The target was the intracellular proteinase inhibitor BsuPI domain-containing protein from Bacillaceae.

Target sequence: MKKLSLYTLSSFFLLAGCSSGTDLNDVQFVHSQFVSEPMPTFAMILENENNQEIDVAYELLFLDDGVNEYFEHESASIHAEIPNTIPGDQEFTFSVNLEEVPPDDILENLYDFDLNLQEFDGDEIVNERTIEVRAE

Starting minibinder sequence: MSREEIEKRIKKIMKKYKKIFLKWLKKQERVPPLELQFVIASLRSKILREVYKNIPVEKRRAKKVFEELFEPFKKFVEEEVAEKNQ

Here is the predicted structure of the unmutated complex.
């Protein structure tokens, strides 16, 4: 695995101020849910309200450190390293697969997390936004 | 590794998950649209993670080939659910 060099984006951080076509503030959190079948999965539905496609990756940070440790210990990924291209004006789903259904003390604490969204231009992150998701 | 070998290995992983999906689908009476969305996303994520883990090439190259092969896999899943829901 290798870190990509973005020499094609040599003015790289100032390009975030010039990203006129898309706005991470127009990517909205809709719903999260654990599902046990066909495979144990924590799913997050978002909506891209931009009228253009956006390349987005994410990182999950649960408020409960036990949940964070559980996900990392079980080899589940809590982040996507490679962005997904999400069409404009569409809902999309991020999913974290688990090997087994977690015990109840983990399941009870899944719904309080920070979702860090990362907008990509090619191989570089050009914007970030954190959504605080809290259970009612 | 050649593109043909990458495709072969991805198809083998997809065949495994096709079997898992069909076994699960046999137990369902119907699959509502929201559940289908979760199932497709879960399969996509799981297959892609196995691709990254088991195929020793650069992730962007593997993902590109995976994306091309996942479209017919997704269509297969959608068609099987549509038939179940009739």
């Amino acid at each position: 695995m290798k870190k990509l060099s973005l020499y094609t984006l040599s003015s790289f951080f100032l390009l975030a101020g010039c990203s006129s076509g898309t706005d991470l503030n127009d990517v909205q959190f809709v719903h999260s849910q654990f599902v046990s079948e066909p495979m144990p999965t924590f799913a997050m539905i978002l909506e891209n309200e931009n009228n253009q496609e956006i390349d987005v990756a994410y990182e999950l940070l649960f408020l409960d450190d036990g949940v964070n440790e559980y996900f990392e210990h079980e080899s589940a990924s809590i982040h996507a390293e490679i962005p997904n291209t999400i069409p404009g004006d569409q809902e999309f789903t991020f999913s974290v697969n688990l090997e087994e259904v977690p015990p109840d003390d983990i399941l009870e604490n899944l719904y309080d997390f920070d979702l860090n969204l990362q907008e990509f231009d090619g191989d570089e992150i050009v914007n970030e936004r954190t959504i605080e998701v809290r259970a009612e | 590794m050649s593109r043909e070998e990458i495709e072969k290995r991805i198809k083998k992983i997809m065949k495994k998950y096709k079997k898992i999906f069909l076994k699960w689908l046999k137990k369902q009476e119907r699959v509502p649209p929201l559940e289908l969305q979760f199932v497709i996303a879960s399969l996509r994520s799981k297959i892609l993670r196995e691709v990254y883990k088991n195929i020793p090439v650069e992730k962007r190259r593997a993902k590109k080939v995976f994306e091309e092969l996942f479209e017919p896999f997704k269509k297969f899943v959608e068609e099987e659910v549509a038939e179940k829901n009739q």

Every structure and every effect on binding described here is a computed estimate, presumably a reasonable one, and none was measured.

After V39D and A41R, predicted affinity was far lower than that of the starting design, which remained the template, the best design so far and the basis for each new mutant. On the binder's second helix, Val39 had rested against target Pro38, and Ala41 against target Thr93. The mutant could not be placed reliably on the target. Either substitution may have been responsible, since each put a charge where a small nonpolar side chain had fitted.

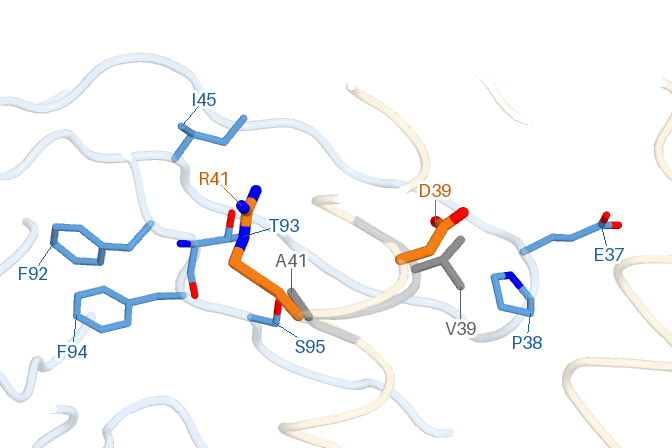
A41R and V39D, laid onto the template's pose near target Pro38, Thr93 and Ser95, with old side chains gray, new ones orange and target residues blue. Each close-up shows one of several predicted models, with close polar atoms joined by dashes; the description keeps to bonds found in a majority of the models.

The mutant combining Y17E, F38M, E58M and R60K seemingly had lower affinity than the template, as modelled. Glu17, on the first helix, gave up the tyrosine's contact with target Met39, while Met38 kept target Val35, Ala43 and Ile45 but no longer reached Gln33. Binder Lys60 preserved the salt bridge to target Asp123, and loop position 58 stayed unengaged. Elsewhere, binder Lys46 lost its packing against target Asn97 and its bridge to Glu99, so several losses may have added up.

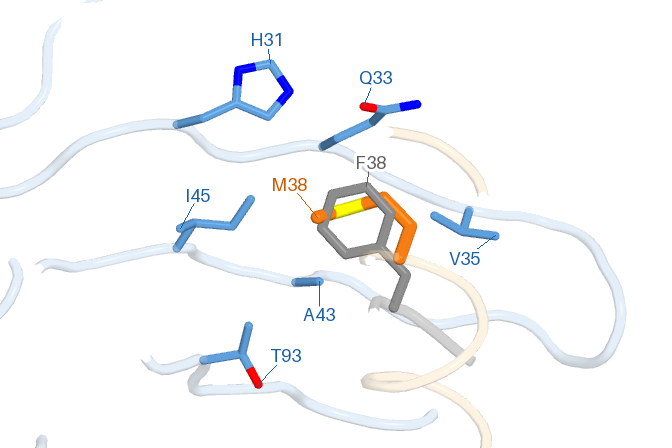
F38M beside target Gln33, Val35, Ala43 and Ile45.

L34M with A41T was a large loss for predicted binding. Binder Leu34 had only grazed target Ile45, whereas binder Ala41 had sat against target Thr93, and no dependable complex emerged once both were replaced. Threonine branches close to the backbone and suits a helix less well than alanine, which may have mattered, but its effect was not isolated.

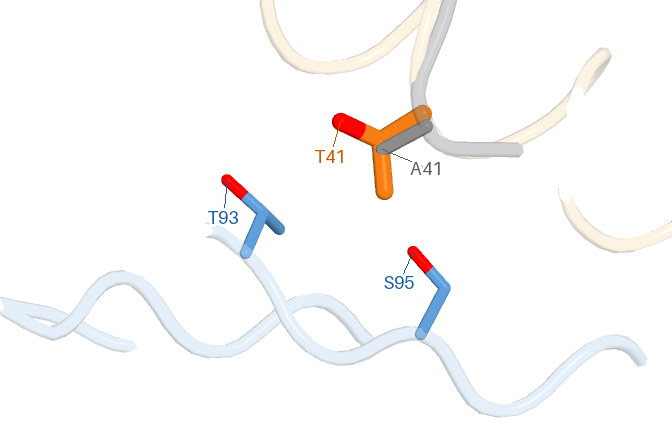
A41T beside target Thr93 and Ser95.

As for F38K with K63L, the pair greatly weakened predicted affinity and left the binding mode unresolved. Binder Phe38 had covered a largely nonpolar patch on the target's strands, formed by Gln33, Val35, Ala43 and Ile45, where a lysine's charge would probably be costly to bury. On the third helix, Lys63 had touched target Ile82 and hydrogen-bonded to Asn84 and the Pro83 backbone, bonds that a leucine side chain cannot make.

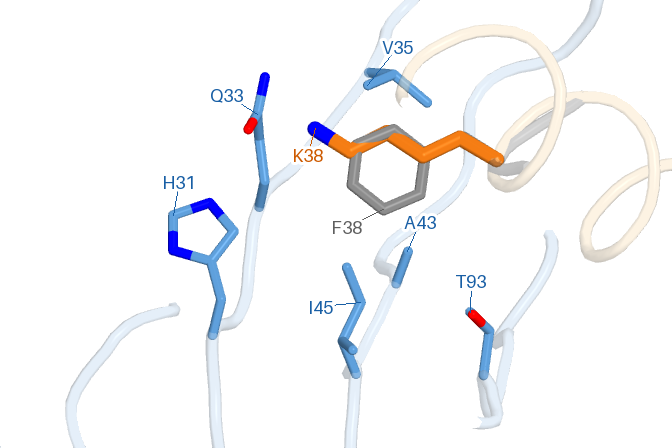
F38K, laid onto the template's pose near target Gln33, Val35, Ala43 and Ile45.

After W24M, Q37M, F38N and V39F, computed affinity was much lower, and no trustworthy arrangement of the two proteins was found. In the template, Trp24 had lain against target Glu37 and Pro38, Val39 had shared that proline, and Gln37 had hydrogen-bonded to target Thr93. The mutant altered all of these while offering the nonpolar patch a small polar asparagine, so no single substitution could be blamed.

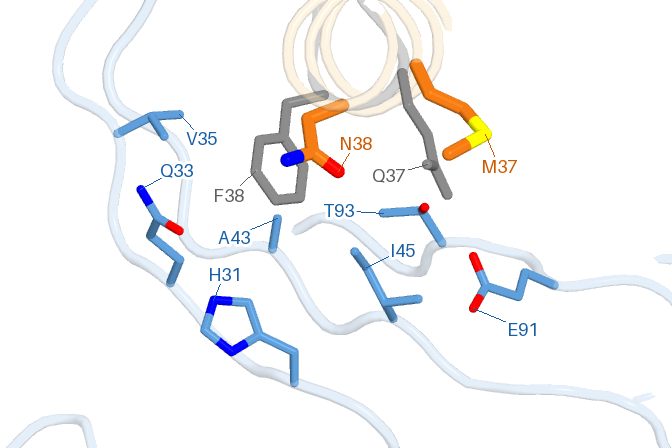
F38N and Q37M, laid onto the template's pose near target Val35, Ile45, Glu91 and Thr93.

The A41L, S42V, R44P and R49E mutant appeared to have far lower predicted affinity, and its position on the target was uncertain. Valine removed the hydroxyl of binder Ser42, a residue that had hydrogen-bonded to target Thr41 and Asn97. Proline replaced binder Arg44, the partner of target Asn84, and probably distorted the second helix. Leucine may also have crowded target Thr93, while binder Arg49 had held no lasting contact.

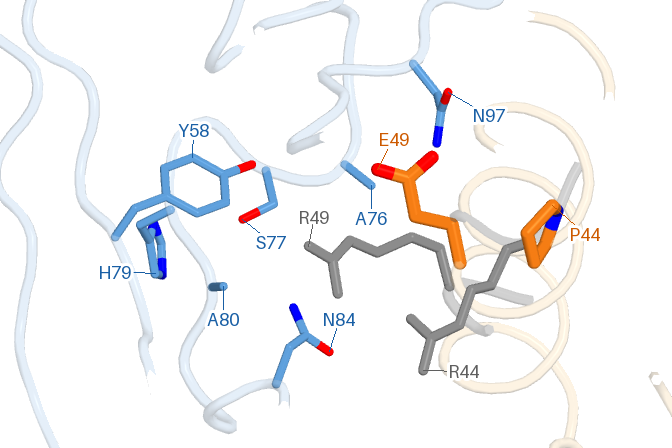
R49E and R44P with target residues including His79, Ala80, Asn84 and Asn97.

K46R was a gain for predicted binding, and this mutant became the template. The lysine, on the second helix, had packed against target Met39 and Asn97 and formed a salt bridge with Glu99. Arginine kept the packing and exchanged the bridge for hydrogen bonds to the backbone of target Pro40 and Leu98. Binder Ile20 also gained contact with target Met39, although the backbones of binder residues 42 and 46 lost their bonds to target Asn97. The broad guanidinium group, able to donate hydrogen bonds in several directions, probably suited these loops better than lysine's amine.

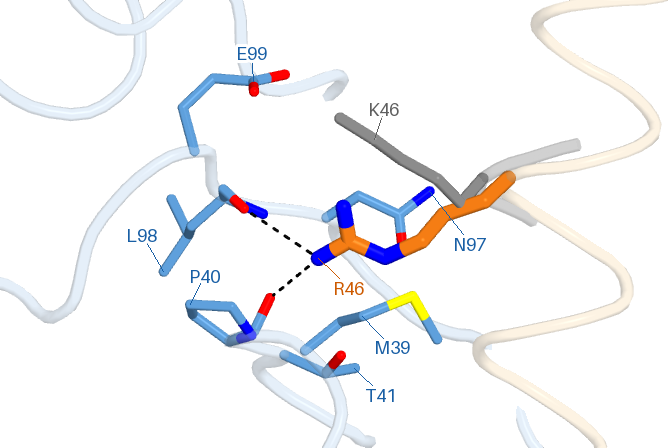
K46R among target Met39, Pro40, Asn97, Leu98 and Glu99.

L34K with R46N weakened the affinity expected for the target. Binder Asn46 still touched target Met39 and hydrogen-bonded to Asn97, but was apparently too short to reach the Pro40 and Leu98 backbone. Binder Lys34 lost the leucine's faint contacts. The bond from the binder's Ala41 backbone to target Ser95 also disappeared, as did a salt bridge between binder Lys59 and target Glu81.

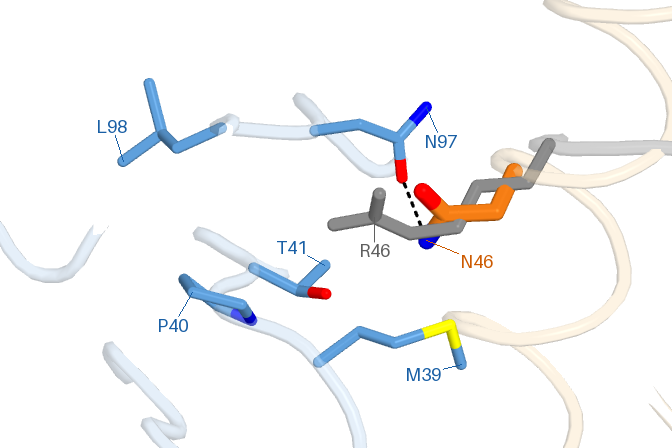
R46N among target Met39, Pro40, Asn97 and Leu98.

After R60Y, predicted affinity was about the same, and the template kept its arginine. This third-helix position traded a salt bridge with target Asp123 for packing against target Ile82. The two interactions were plausibly of similar worth, a reminder that a new contact must pay for the one it replaces.

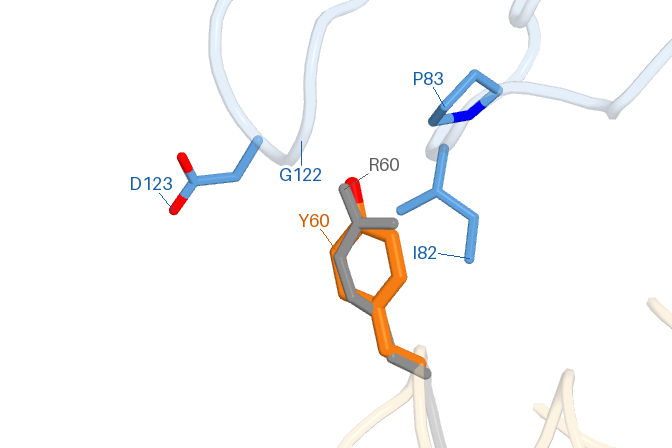
R60Y near target Ile82 and Asp123.

The A41S and R49S mutant seemingly had higher affinity in the prediction, and both substitutions were carried forward. Ala41 had touched target Thr93 and bonded to Ser95 through its own backbone. Ser41 kept that packing and hydrogen-bonded to both Ser95 and the Thr93 backbone, suggesting that a small hydroxyl suited this polar strand. Binder position 49, which by then bridged to target Glu99, merely brushed Asn97 as a serine, and binder Tyr52 let go of target Ile82. Ser41 offered the more obvious explanation, but neither substitution was tested alone.

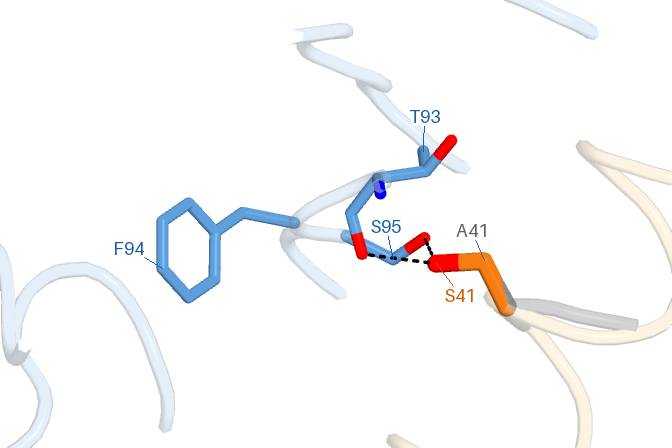
A41S beside target Thr93, Phe94 and Ser95.

F38Y was a loss for modelled binding. Tyrosine lay against target Gln33, Val35, Ala43 and Ile45 just as phenylalanine had, so the contacts did not explain the result. One possibility was that the added hydroxyl shed water at this mostly nonpolar surface without enough in return.

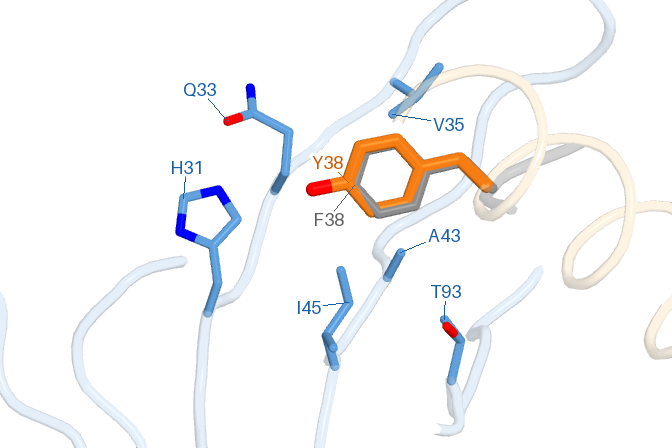
F38Y beside target Gln33, Val35, Ala43 and Ile45.

W24A, for its part, sharply weakened predicted affinity. The binder's tryptophan had spanned target Glu37 and Pro38, whereas alanine reached only the proline. Aromatic rings stack well against proline, and this lone substitution suggested that broad coverage of the loop supplied much of the binder's expected grip.

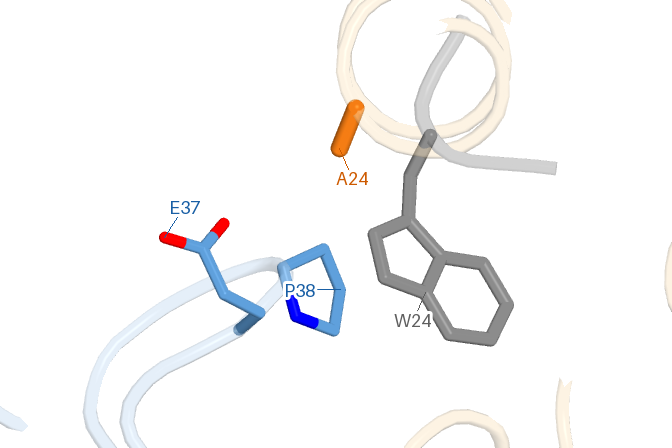
W24A beside target Glu37 and Pro38.

After F38L, I40T, R44H and E83K, predicted affinity was higher, and all four entered the template. Binder Leu38 retained target Val35 and Ile45 but not Gln33 or Ala43. His44 lost the arginine's hydrogen bond to target Asn84, binder Lys63 lost its bond to the target's Pro83 backbone, and binder positions 40 and 83 made no persistent contact before or after. A shrinking set of contacts could not account for the gain. Leucine may have fitted the patch more comfortably, or the other substitutions may have acted through the binder's own fold.

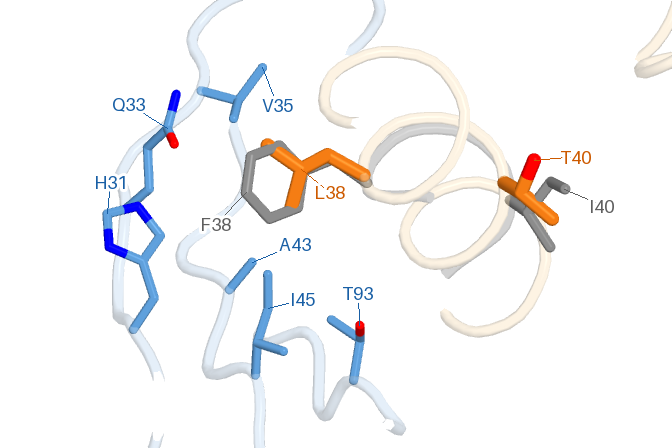
F38L and I40T with target Gln33, Val35, Ala43 and Ile45.

The E50D mutant's computed affinity seemed about equal to the template's, and it was not kept. Neither side chain engaged the target from this second-helix position, so shortening it while preserving the charge presumably changed little.

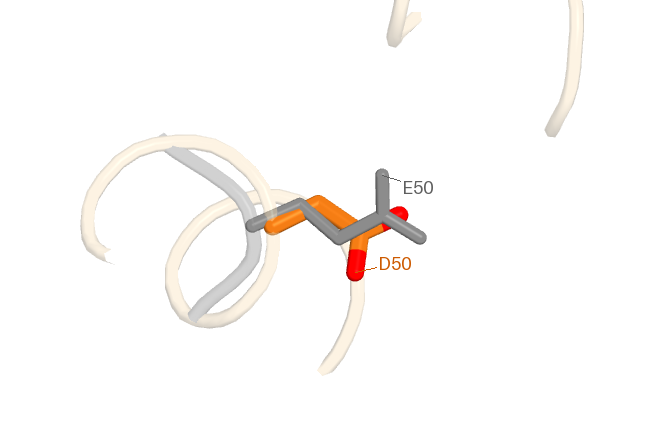
E50D, with no target residue near enough to be drawn.

I20L with K59E was a loss for predicted binding. Binder Leu20 kept target Met39 and added Pro38, while binder Glu59 and Tyr52 both picked up target Ile82. However, the charge reversal removed the salt bridge from Lys59 to target Glu81. Placing an acid near that glutamate, on an already acidic target, may have outweighed the extra packing.

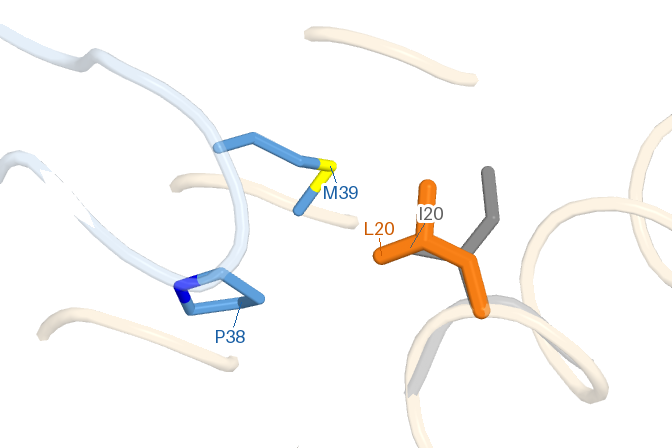
I20L beside target Pro38 and Met39.

As for R3E, it left predicted affinity essentially as it was, and the template stood. Position 3, at the start of the first helix, had no stable target contact with either residue. That probably explained why a charge reversal was tolerated here.

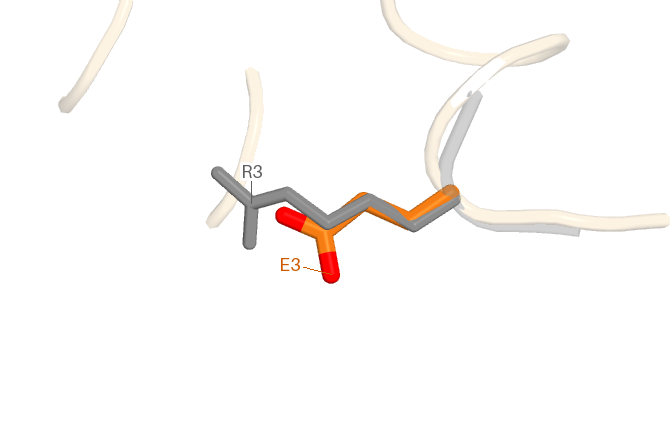
R3E, with no target residue within drawing range.

After I6V and L38Y, modelled affinity was lower. Binder position 6 stayed out of the interface, while Tyr38 added target Gln33 and Ala43 to the leucine's contacts. Farther along the helix, binder Ser45 lost its packing against target Ser95 and the bond from its backbone to target Asn97. The larger ring may have nudged the helix, and the outcome agreed with the earlier test of tyrosine alone.

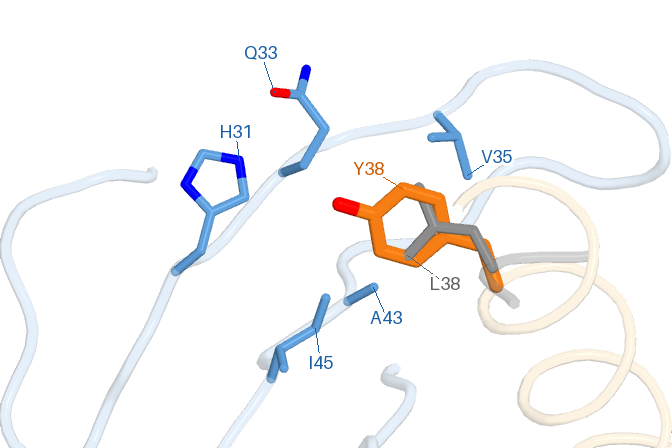
L38Y beside target Gln33, Val35, Ala43 and Ile45.

The Q37R, L38Y, R46H and R60K mutant appeared to have lower predicted affinity than the template. Binder Arg37 traded a hydrogen bond with target Thr93 for contact with Ile45 and a salt bridge to Glu91. Tyr38 hydrogen-bonded to target His31, and Lys60 kept target Asp123 but left Ile82. His46 retained the bond to the target's Pro40 backbone and swapped Leu98 for Thr41. Binder Ser42 gained a bond to the target's Met39 backbone, but binder Ser41 and Ser45 lost backbone-mediated bonds with target Thr93 and Asn97, respectively. The new interactions apparently did not repay those lost, though the substitutions could not be judged separately.

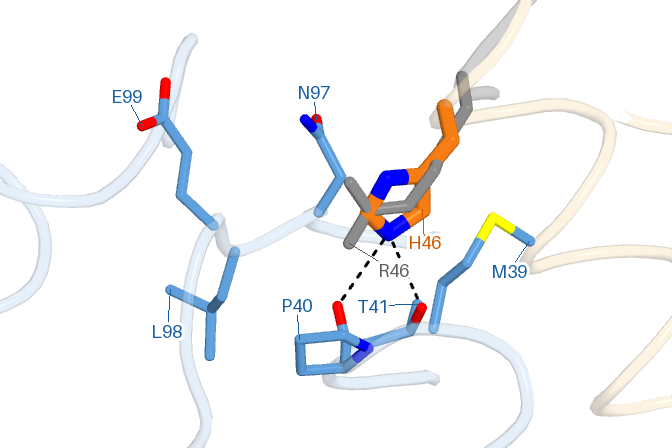
R46H among target Met39, Pro40, Thr41, Asn97 and Leu98.

The best design overall carried F38L, I40T, A41S, R44H, K46R, R49S and E83K. It had a confidently modelled interface and was predicted to bind far better than the starting design.

Final sequence: MSREEIEKRIKKIMKKYKKIFLKWLKKQERVPPLELQLVTSSLHSRILSEVYKNIPVEKRRAKKVFEELFEPFKKFVEEEVAKKNQ

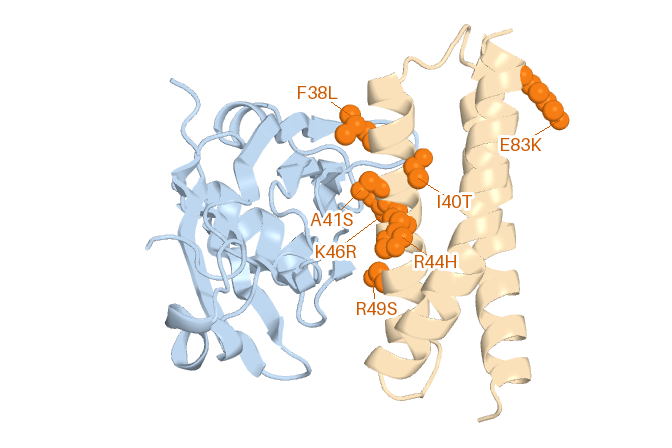
The whole final complex, with the target pale blue, the binder pale orange and side chains that differ from the start as orange spheres.

The predictions favored a binder that covered the target's Glu37–Met39 loop with aromatic and aliphatic side chains. Binder Trp24 had the clearest support, with Tyr17, Ile20, Val39 and Leu43 completing the cluster. At binder position 38, facing target Val35 and Ile45, they favored a nonpolar residue such as leucine or phenylalanine. Along the middle of the second helix, the small polar residues Ser41, Ser42 and Ser45, together with Gln37, supplied hydrogen bonds to target Thr41, Thr93, Ser95 and Asn97. Arginine was preferred at binder position 46, where it reached the backbone of target Pro40 and Leu98. On the third helix, the basic residues Lys59, Arg60 and Lys63 met target Glu81, Asp123 and Asn84, although tyrosine served about as well at 60.

The predictions argued most directly against trimming binder Trp24 to alanine or placing tyrosine at 38. Less certainly, because the substitutions came in groups, they disfavored lysine or asparagine at 38, aspartate or phenylalanine at 39, side chains larger than serine at 41, proline within the second helix, and an acid at 17 or 59. More contacts alone did not mean better predicted binding.